The target was ribosomal RNA-processing protein 40 from Agaricomycotina, possibly a single domain of it. The site combined strand and helix surfaces with loops carrying several acidic residues. The binder was a 116-residue nanobody, numbered sequentially rather than by an antibody scheme.

Target sequence: MLHTPGNPVTAHRPGVLHSKKQQHWVETESRRYIPAPQESVIGVIVHRSAEAYRVDLGSAHLATLDALAFEGATKRNRPALKVGNLVYARVSLANRDMDPELECFDATTRKADGFGELKDGFMVECSLGTCRKLLDSTHFLLPALAQKFPFEVAVGVNGRVWVRAGSTKATIGVSRAIQMLDNRRTSDEEVASYIQQMDV

Starting nanobody: EVQLQASGGGLVQAGGSLRLSCAASRSIRNSLYTGWYRQAPGKQRELVASINRIGRTNYPDSVKGRFAISRDNAENTVYLQMNSLKPEDTAVYYCNTWLARSGEFWGQGTQVTVSS

Backbone model:
């Protein structure tokens, strides 16, 4: 399912039966993200207060993102994120006794470094395994797409990928390529062929 | 959005060593991955080392054990230590990075020539 920034999160469809149950069991287990320190994730703002945002990561518990955990934020100049907005963030604290905490800056430099609100693109939900592939420098998908046209991408290890290209058509094309890669029935050759045949 | 400056190439005898540097104009700590590629005349560009955001490295068998990639986040610089160089390592070496949220960027090449 695709998520558009500012819109309600669309739930992932349920799994299937048991010969298909083995697939369903694997899918269910692989969908629950377990936050770990210093991981980059994509979250959906679900609540805001004066001091913090509550953020859905697709994990057992909502995460907390302090309103000051952004580059240049001060008590008088805070970000104006709304429910439904997407954020690209780093897990700053994770353990079983507390809700996860997020920051939208690099811990050492306190620069945004690409973290922050993700606007005007599409969010693709995929397996954690597909996200690992996209983060692998030897994997073919991102280089193949980059040969066709420029685009922006953020990969959350929590099974969320945000993309934005120069047009809606191109953005949908990138999104579909990622969805095809995530589909167990689609071969790498079919995905590569789709990319080669893109008319953007 | 980022300028990458590769340097450190040159002429070296077989068995020697070189260290390449790739200086970035801004932080690349949060890149999906940063890597070194090489291209010999008449051949396709090939990956020789990569390092991802969490510091994990990857090398093809042709250079494994001889090349080492490292990163200095304070200097926004990625290095390639090349040891036990062979004539077949002769190529133009390029660095690249995939900036989080922004995409792929390449540096200019630096020539490495290994004489027998």

Structures and outcomes were all computed, not measured, with each effect inferred by comparing predicted interfaces. Each round mutated the best design so far, called the parent.

## Round 1

R56E in CDR2 and S102R in CDR3 together raised predicted affinity, and both were carried forward. Position 56 had no steady contact before or after. Ser102 had grazed the target's Phe151, Glu152 and Val153, and arginine grazed only the first two. These contacts did not explain the gain.

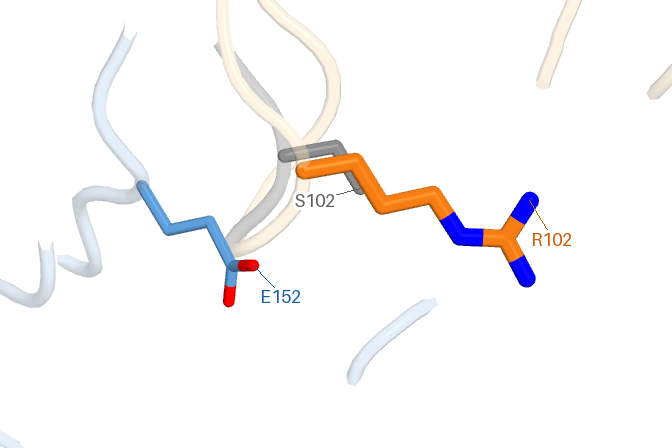
S102R near the target's Glu152, with the old side chain gray, the new one orange and target residues blue. Only one of the repeated predictions is pictured each time, with dashes for its possible hydrogen bonds; a bond that most other predictions lack is treated as absent in the text.

## Round 2

With R29E in CDR1 and A100P in CDR3, the modelled interaction became far weaker, and the pair was dropped. No reliable pose emerged. Ala100 had rested on the target's Tyr88, while Arg29 had formed a salt bridge with its Asp106, which a glutamate would be expected to repel.

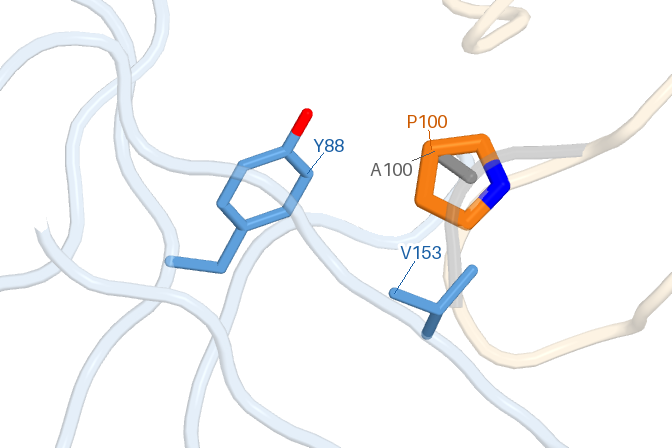
A100P with the target's Tyr88 and Val153.

## Round 3

The variant carrying Y33E in CDR1 and S50T in CDR2 was predicted to bind far worse and was discarded. It could not be placed with confidence. Tyr33 had lain against the target's Leu135, Asp136 and Ser137, and Ser50 had hydrogen-bonded to Ser137. Replacing a ring with an acid beside Asp136 was a plausible cause, though threonine's extra methyl could also have interfered.

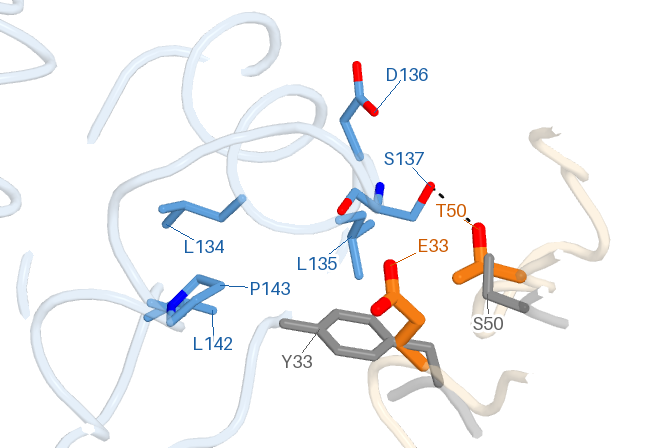
Y33E and S50T with the target's Leu135, Asp136, Ser137 and neighbors.

## Round 4

A100P alone strengthened the modelled interaction and joined the parent. Like alanine, proline sat against the target's Tyr88, although the binder's Asn58 lost its packing on Thr138. Proline restricts the backbone and may have steadied CDR3 in its bound shape. This result pointed to R29E as the damaging mutation in round 2.

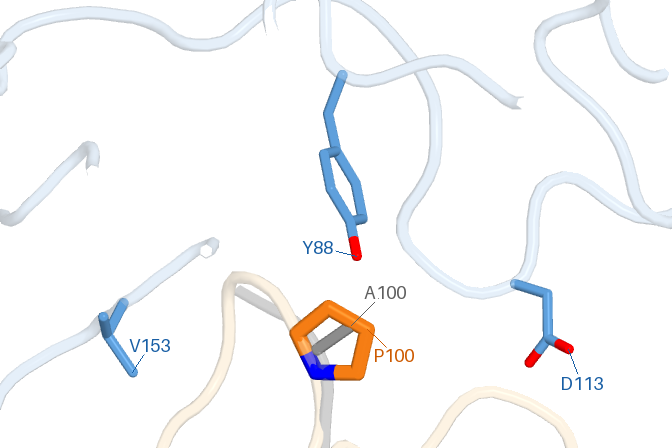
A100P with the target's Tyr88, Asp113 and Val153.

## Round 5

Combining Y33F with R101L in CDR3 lowered predicted affinity sharply, so the parent stood. Phe33 kept contact with the target's Ser137 but not Leu135 or Asp136. Arg101 had hydrogen-bonded to the backbone of Gly114, Phe115 and Glu117, and made a main-chain bond with Val153. Leucine still packed against Gly114 and Leu118 and added Trp162, but made none of those bonds. Either mutation could have caused the fall.

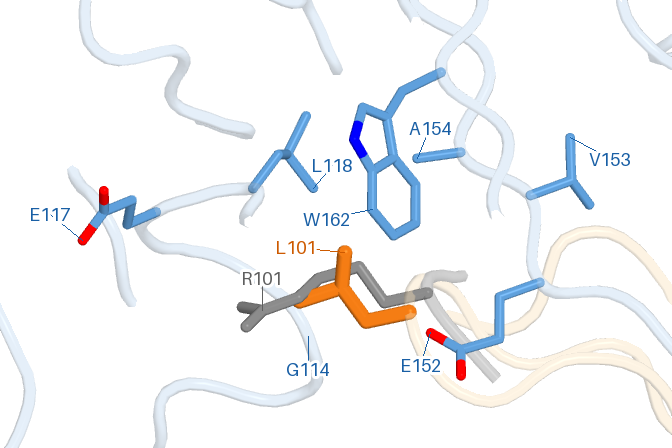
R101L among the target's Gly114, Glu117, Leu118, Val153 and Trp162.

## Round 6

N30S in CDR1 made the modelled interaction much weaker and was not kept. Asn30 had hydrogen-bonded to the backbone of the target's Asp113 and packed against Asp113 and Phe115. The variant had no dependable pose, perhaps because serine was too short to supply both bonding and packing.

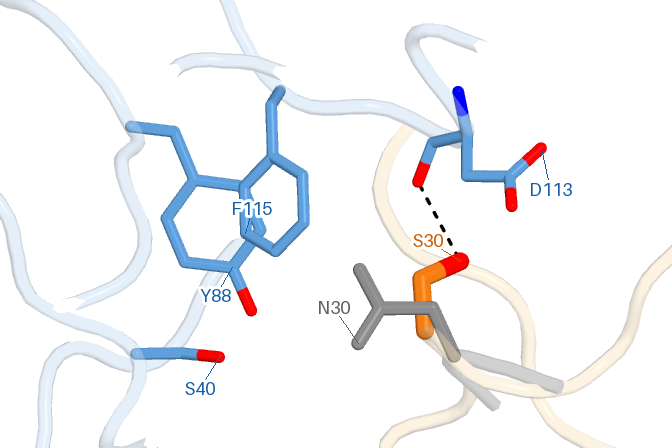
N30S with the target's Ser40, Tyr88, Asp113 and Phe115.

## Round 7

After R101T and E104M, both in CDR3, predicted affinity fell steeply, and neither was retained. Thr101 kept the main-chain bond to the target's Val153 and touched Trp162, but lost arginine's contacts with the Gly114–Leu118 loop. Met104 packed against Ala146, which glutamate had only brushed, and the framework's Leu47 reached Thr138. The added packing apparently did not compensate.

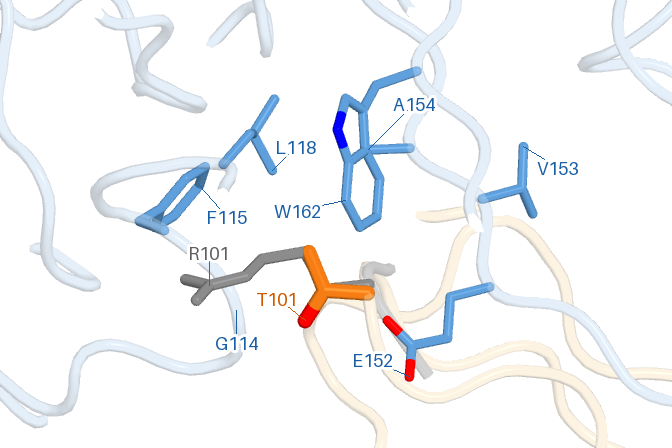
R101T with the target's Gly114, Phe115, Leu118, Val153 and Trp162.

## Round 8

The CDR3 mutation W98F was predicted to bind much worse and was set aside. Tryptophan had spanned the target's Leu142, Ala146, Phe151 and Val153, whereas phenylalanine reached only the last two. The binder's Asn30 and Tyr33 also lost packing on Asp113 and Asp136, respectively. The larger ring seemed necessary to cover this hydrophobic patch.

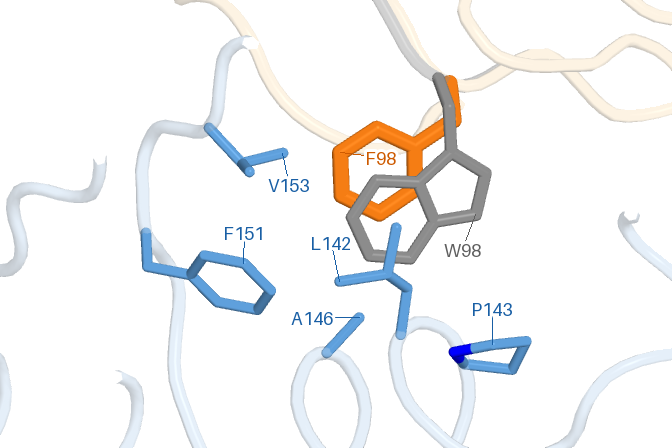
W98F with the target's Leu142, Pro143, Ala146, Phe151 and Val153.

## Round 9

N30R with W98K greatly weakened the modelled interaction, leaving the parent unchanged. The pose was too uncertain to assign contacts. Lysine likely suited tryptophan's hydrophobic patch poorly, and arginine may have been too long for asparagine's place by the target's Asp113 and Phe115, but the effects were not separated.

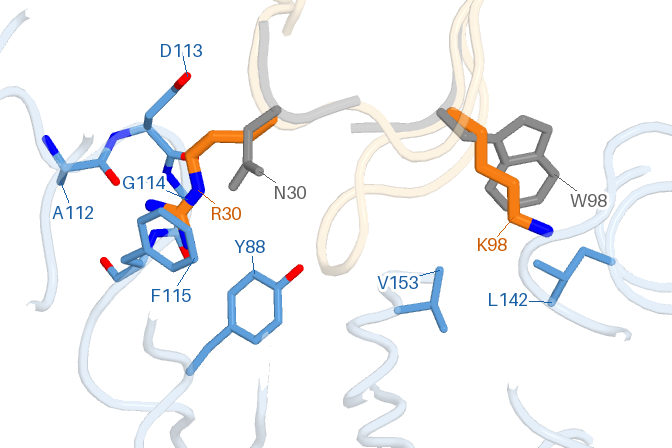
W98K and N30R laid onto the parent's pose, with target residues including Asp113, Phe115, Leu142 and Val153.

## Round 10

Predicted affinity fell with R29S and R102G, which were not adopted. Ser29 exchanged the salt bridge to the target's Asp106 for a hydrogen bond to Asp113, and Gly102 only skimmed Glu152. The binder's Leu47 gained packing on Ser137 and Thr138, and Asn58 bonded to Asp136. Removing two positive charges near acidic residues may have outweighed these additions.

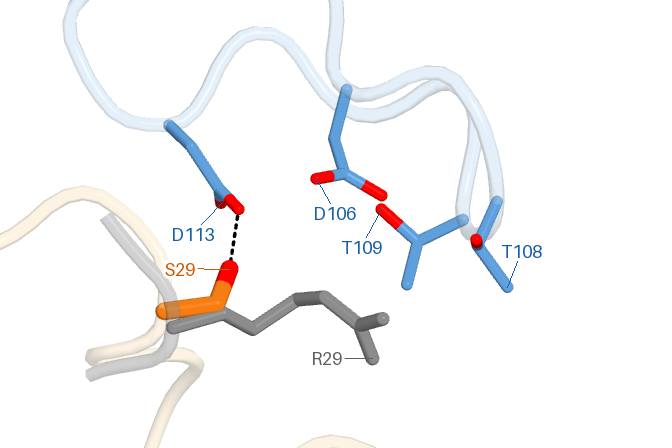
R29S with the target's Asp106, Thr108, Thr109 and Asp113.

## Round 11

On its own, E104L produced a far weaker modelled interaction and was rejected. Both side chains made only marginal contact with the target's Ala146, though the binder's Tyr33 lost its packing on Leu135. The local contacts did not account for so large an effect.

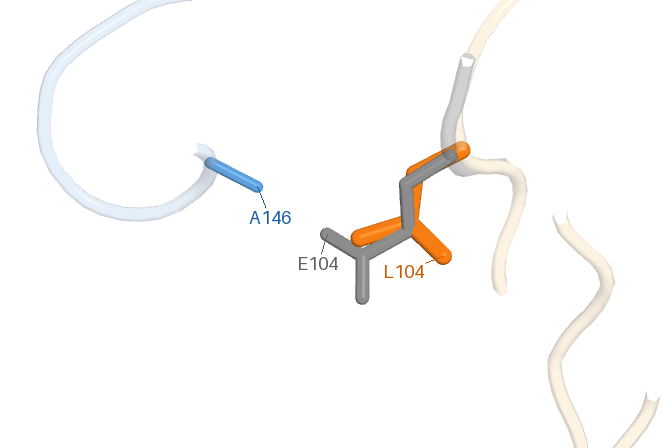
E104L beside the target's Ala146.

## Round 12

A design with N30H and the CDR2 mutation N58K was predicted to bind better and became the parent. His30 kept the packing on the target's Asp113 and Phe115 but hydrogen-bonded to Asp106 instead of the Asp113 backbone. Asn58 had merely grazed Ser137 and Thr138, whereas lysine formed a salt bridge with Asp136. Both suited acidic partners, and neither could be credited alone.

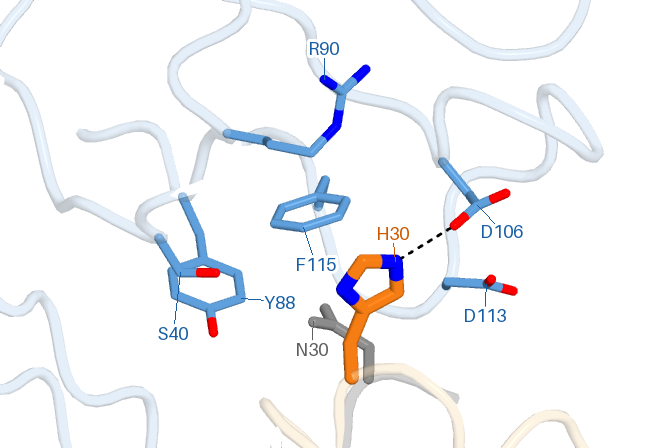
N30H with the target's Asp106, Asp113, Phe115 and neighbors.

## Round 13

R101N caused a large fall in predicted affinity and went no further. Asparagine preserved the packing on the target's Gly114 and Leu118 and the bonds to Gly114 and Val153, but lost those to Phe115 and Glu117. The binder's Arg53 also lost its bond to the Gln38 backbone. Consistent with rounds 5 and 7, arginine's reach and multiple donors appeared necessary to engage this loop fully.

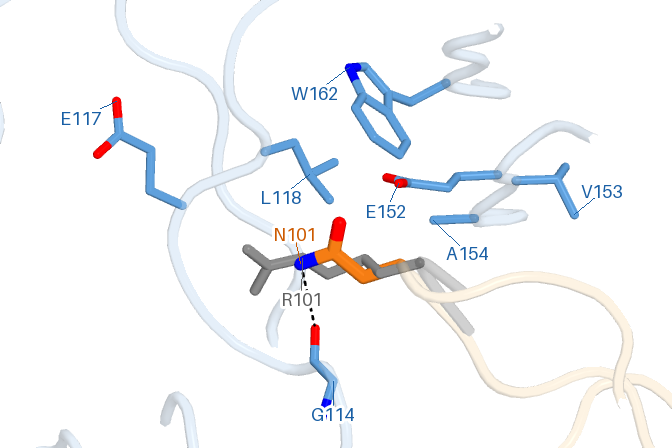
R101N with the target's Gly114, Glu117, Leu118, Val153 and Trp162.

## Round 14

S27K in CDR1 and R53N in CDR2 left the modelled interaction much weaker, and the parent was retained. Lys27 lay against the target's Asp113 without serine's hydrogen bond. Asn53 lost the bond to the Gln38 backbone and only brushed Tyr88 and Leu135, while Tyr33 lost its packing on Leu135. New links from the binder's Asn52 to the Leu135 backbone and from Glu56 to the target's Arg132 apparently did not offset these losses.

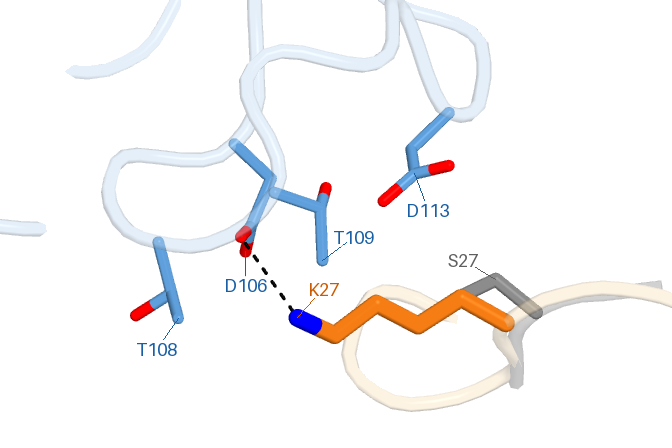
S27K with the target's Asp106, Thr108, Thr109 and Asp113.

## Round 15

Together, R29S and E104L were predicted to bind far worse and were discarded. Ser29 gave up the salt bridge, making only glancing contact with the target's Asp106 and Asp113. Leu104 again skimmed Ala146, and the binder's Leu32 lost its packing on Leu135. Since E104L alone had sharply lowered predicted affinity in an earlier parent, the share due to R29S was unclear.

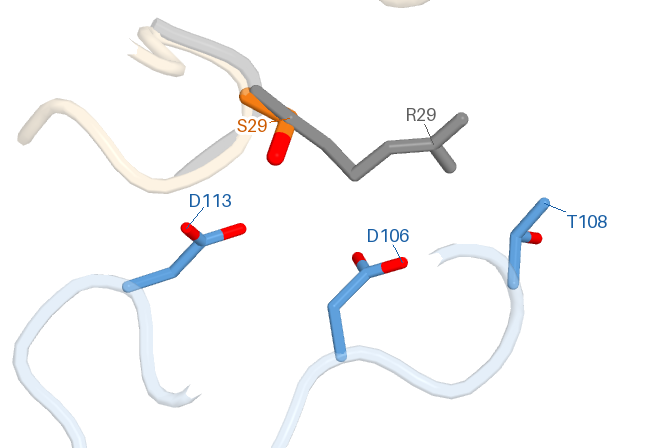
R29S with the target's Asp106, Thr108 and Asp113.

## The final design

The best design came from round 12 and carried N30H, R56E, N58K, A100P and S102R. It was predicted to bind far better than the starting nanobody, with a confidently modelled interface.

Final nanobody: EVQLQASGGGLVQAGGSLRLSCAASRSIRHSLYTGWYRQAPGKQRELVASINRIGETKYPDSVKGRFAISRDNAENTVYLQMNSLKPEDTAVYYCNTWLPRRGEFWGQGTQVTVSS

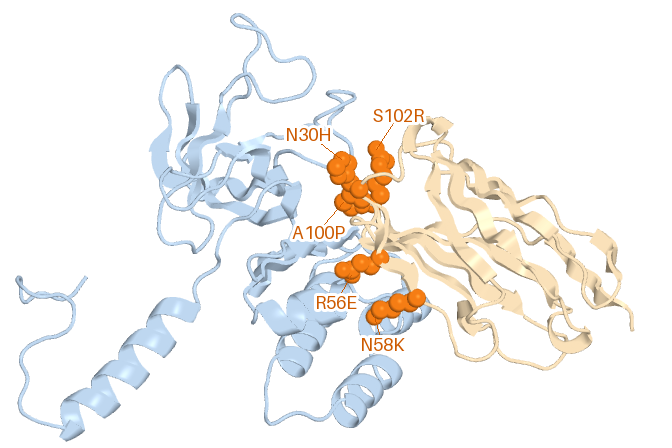
The final complex, with the target pale blue, the binder pale orange and side chains differing from the start as orange spheres.

The predictions favored a CDR3 with tryptophan at 98 covering the target's hydrophobic patch, proline at 100 against Tyr88, and arginine at 101 bonding to the backbone of the Gly114–Glu117 loop. Around the target's Leu135–Ser137 segment, the best design retained Leu32, Tyr33 and Ser50, while its Arg53 reached the Gln38 backbone.

The target's aspartates appeared to prefer hydrogen-bond donors and well-placed positive charges: Ser27 for Asp113, Arg29 and His30 for Asp106, and Lys58 for Asp136. Much of this evidence came from paired mutations, as did the support for Glu56 and Arg102. The predictions argued most directly against a smaller ring at 98, a shorter side chain at 101, serine at 30, an acid at 29, and leucine in place of Glu104, despite that residue's slight contact with the target.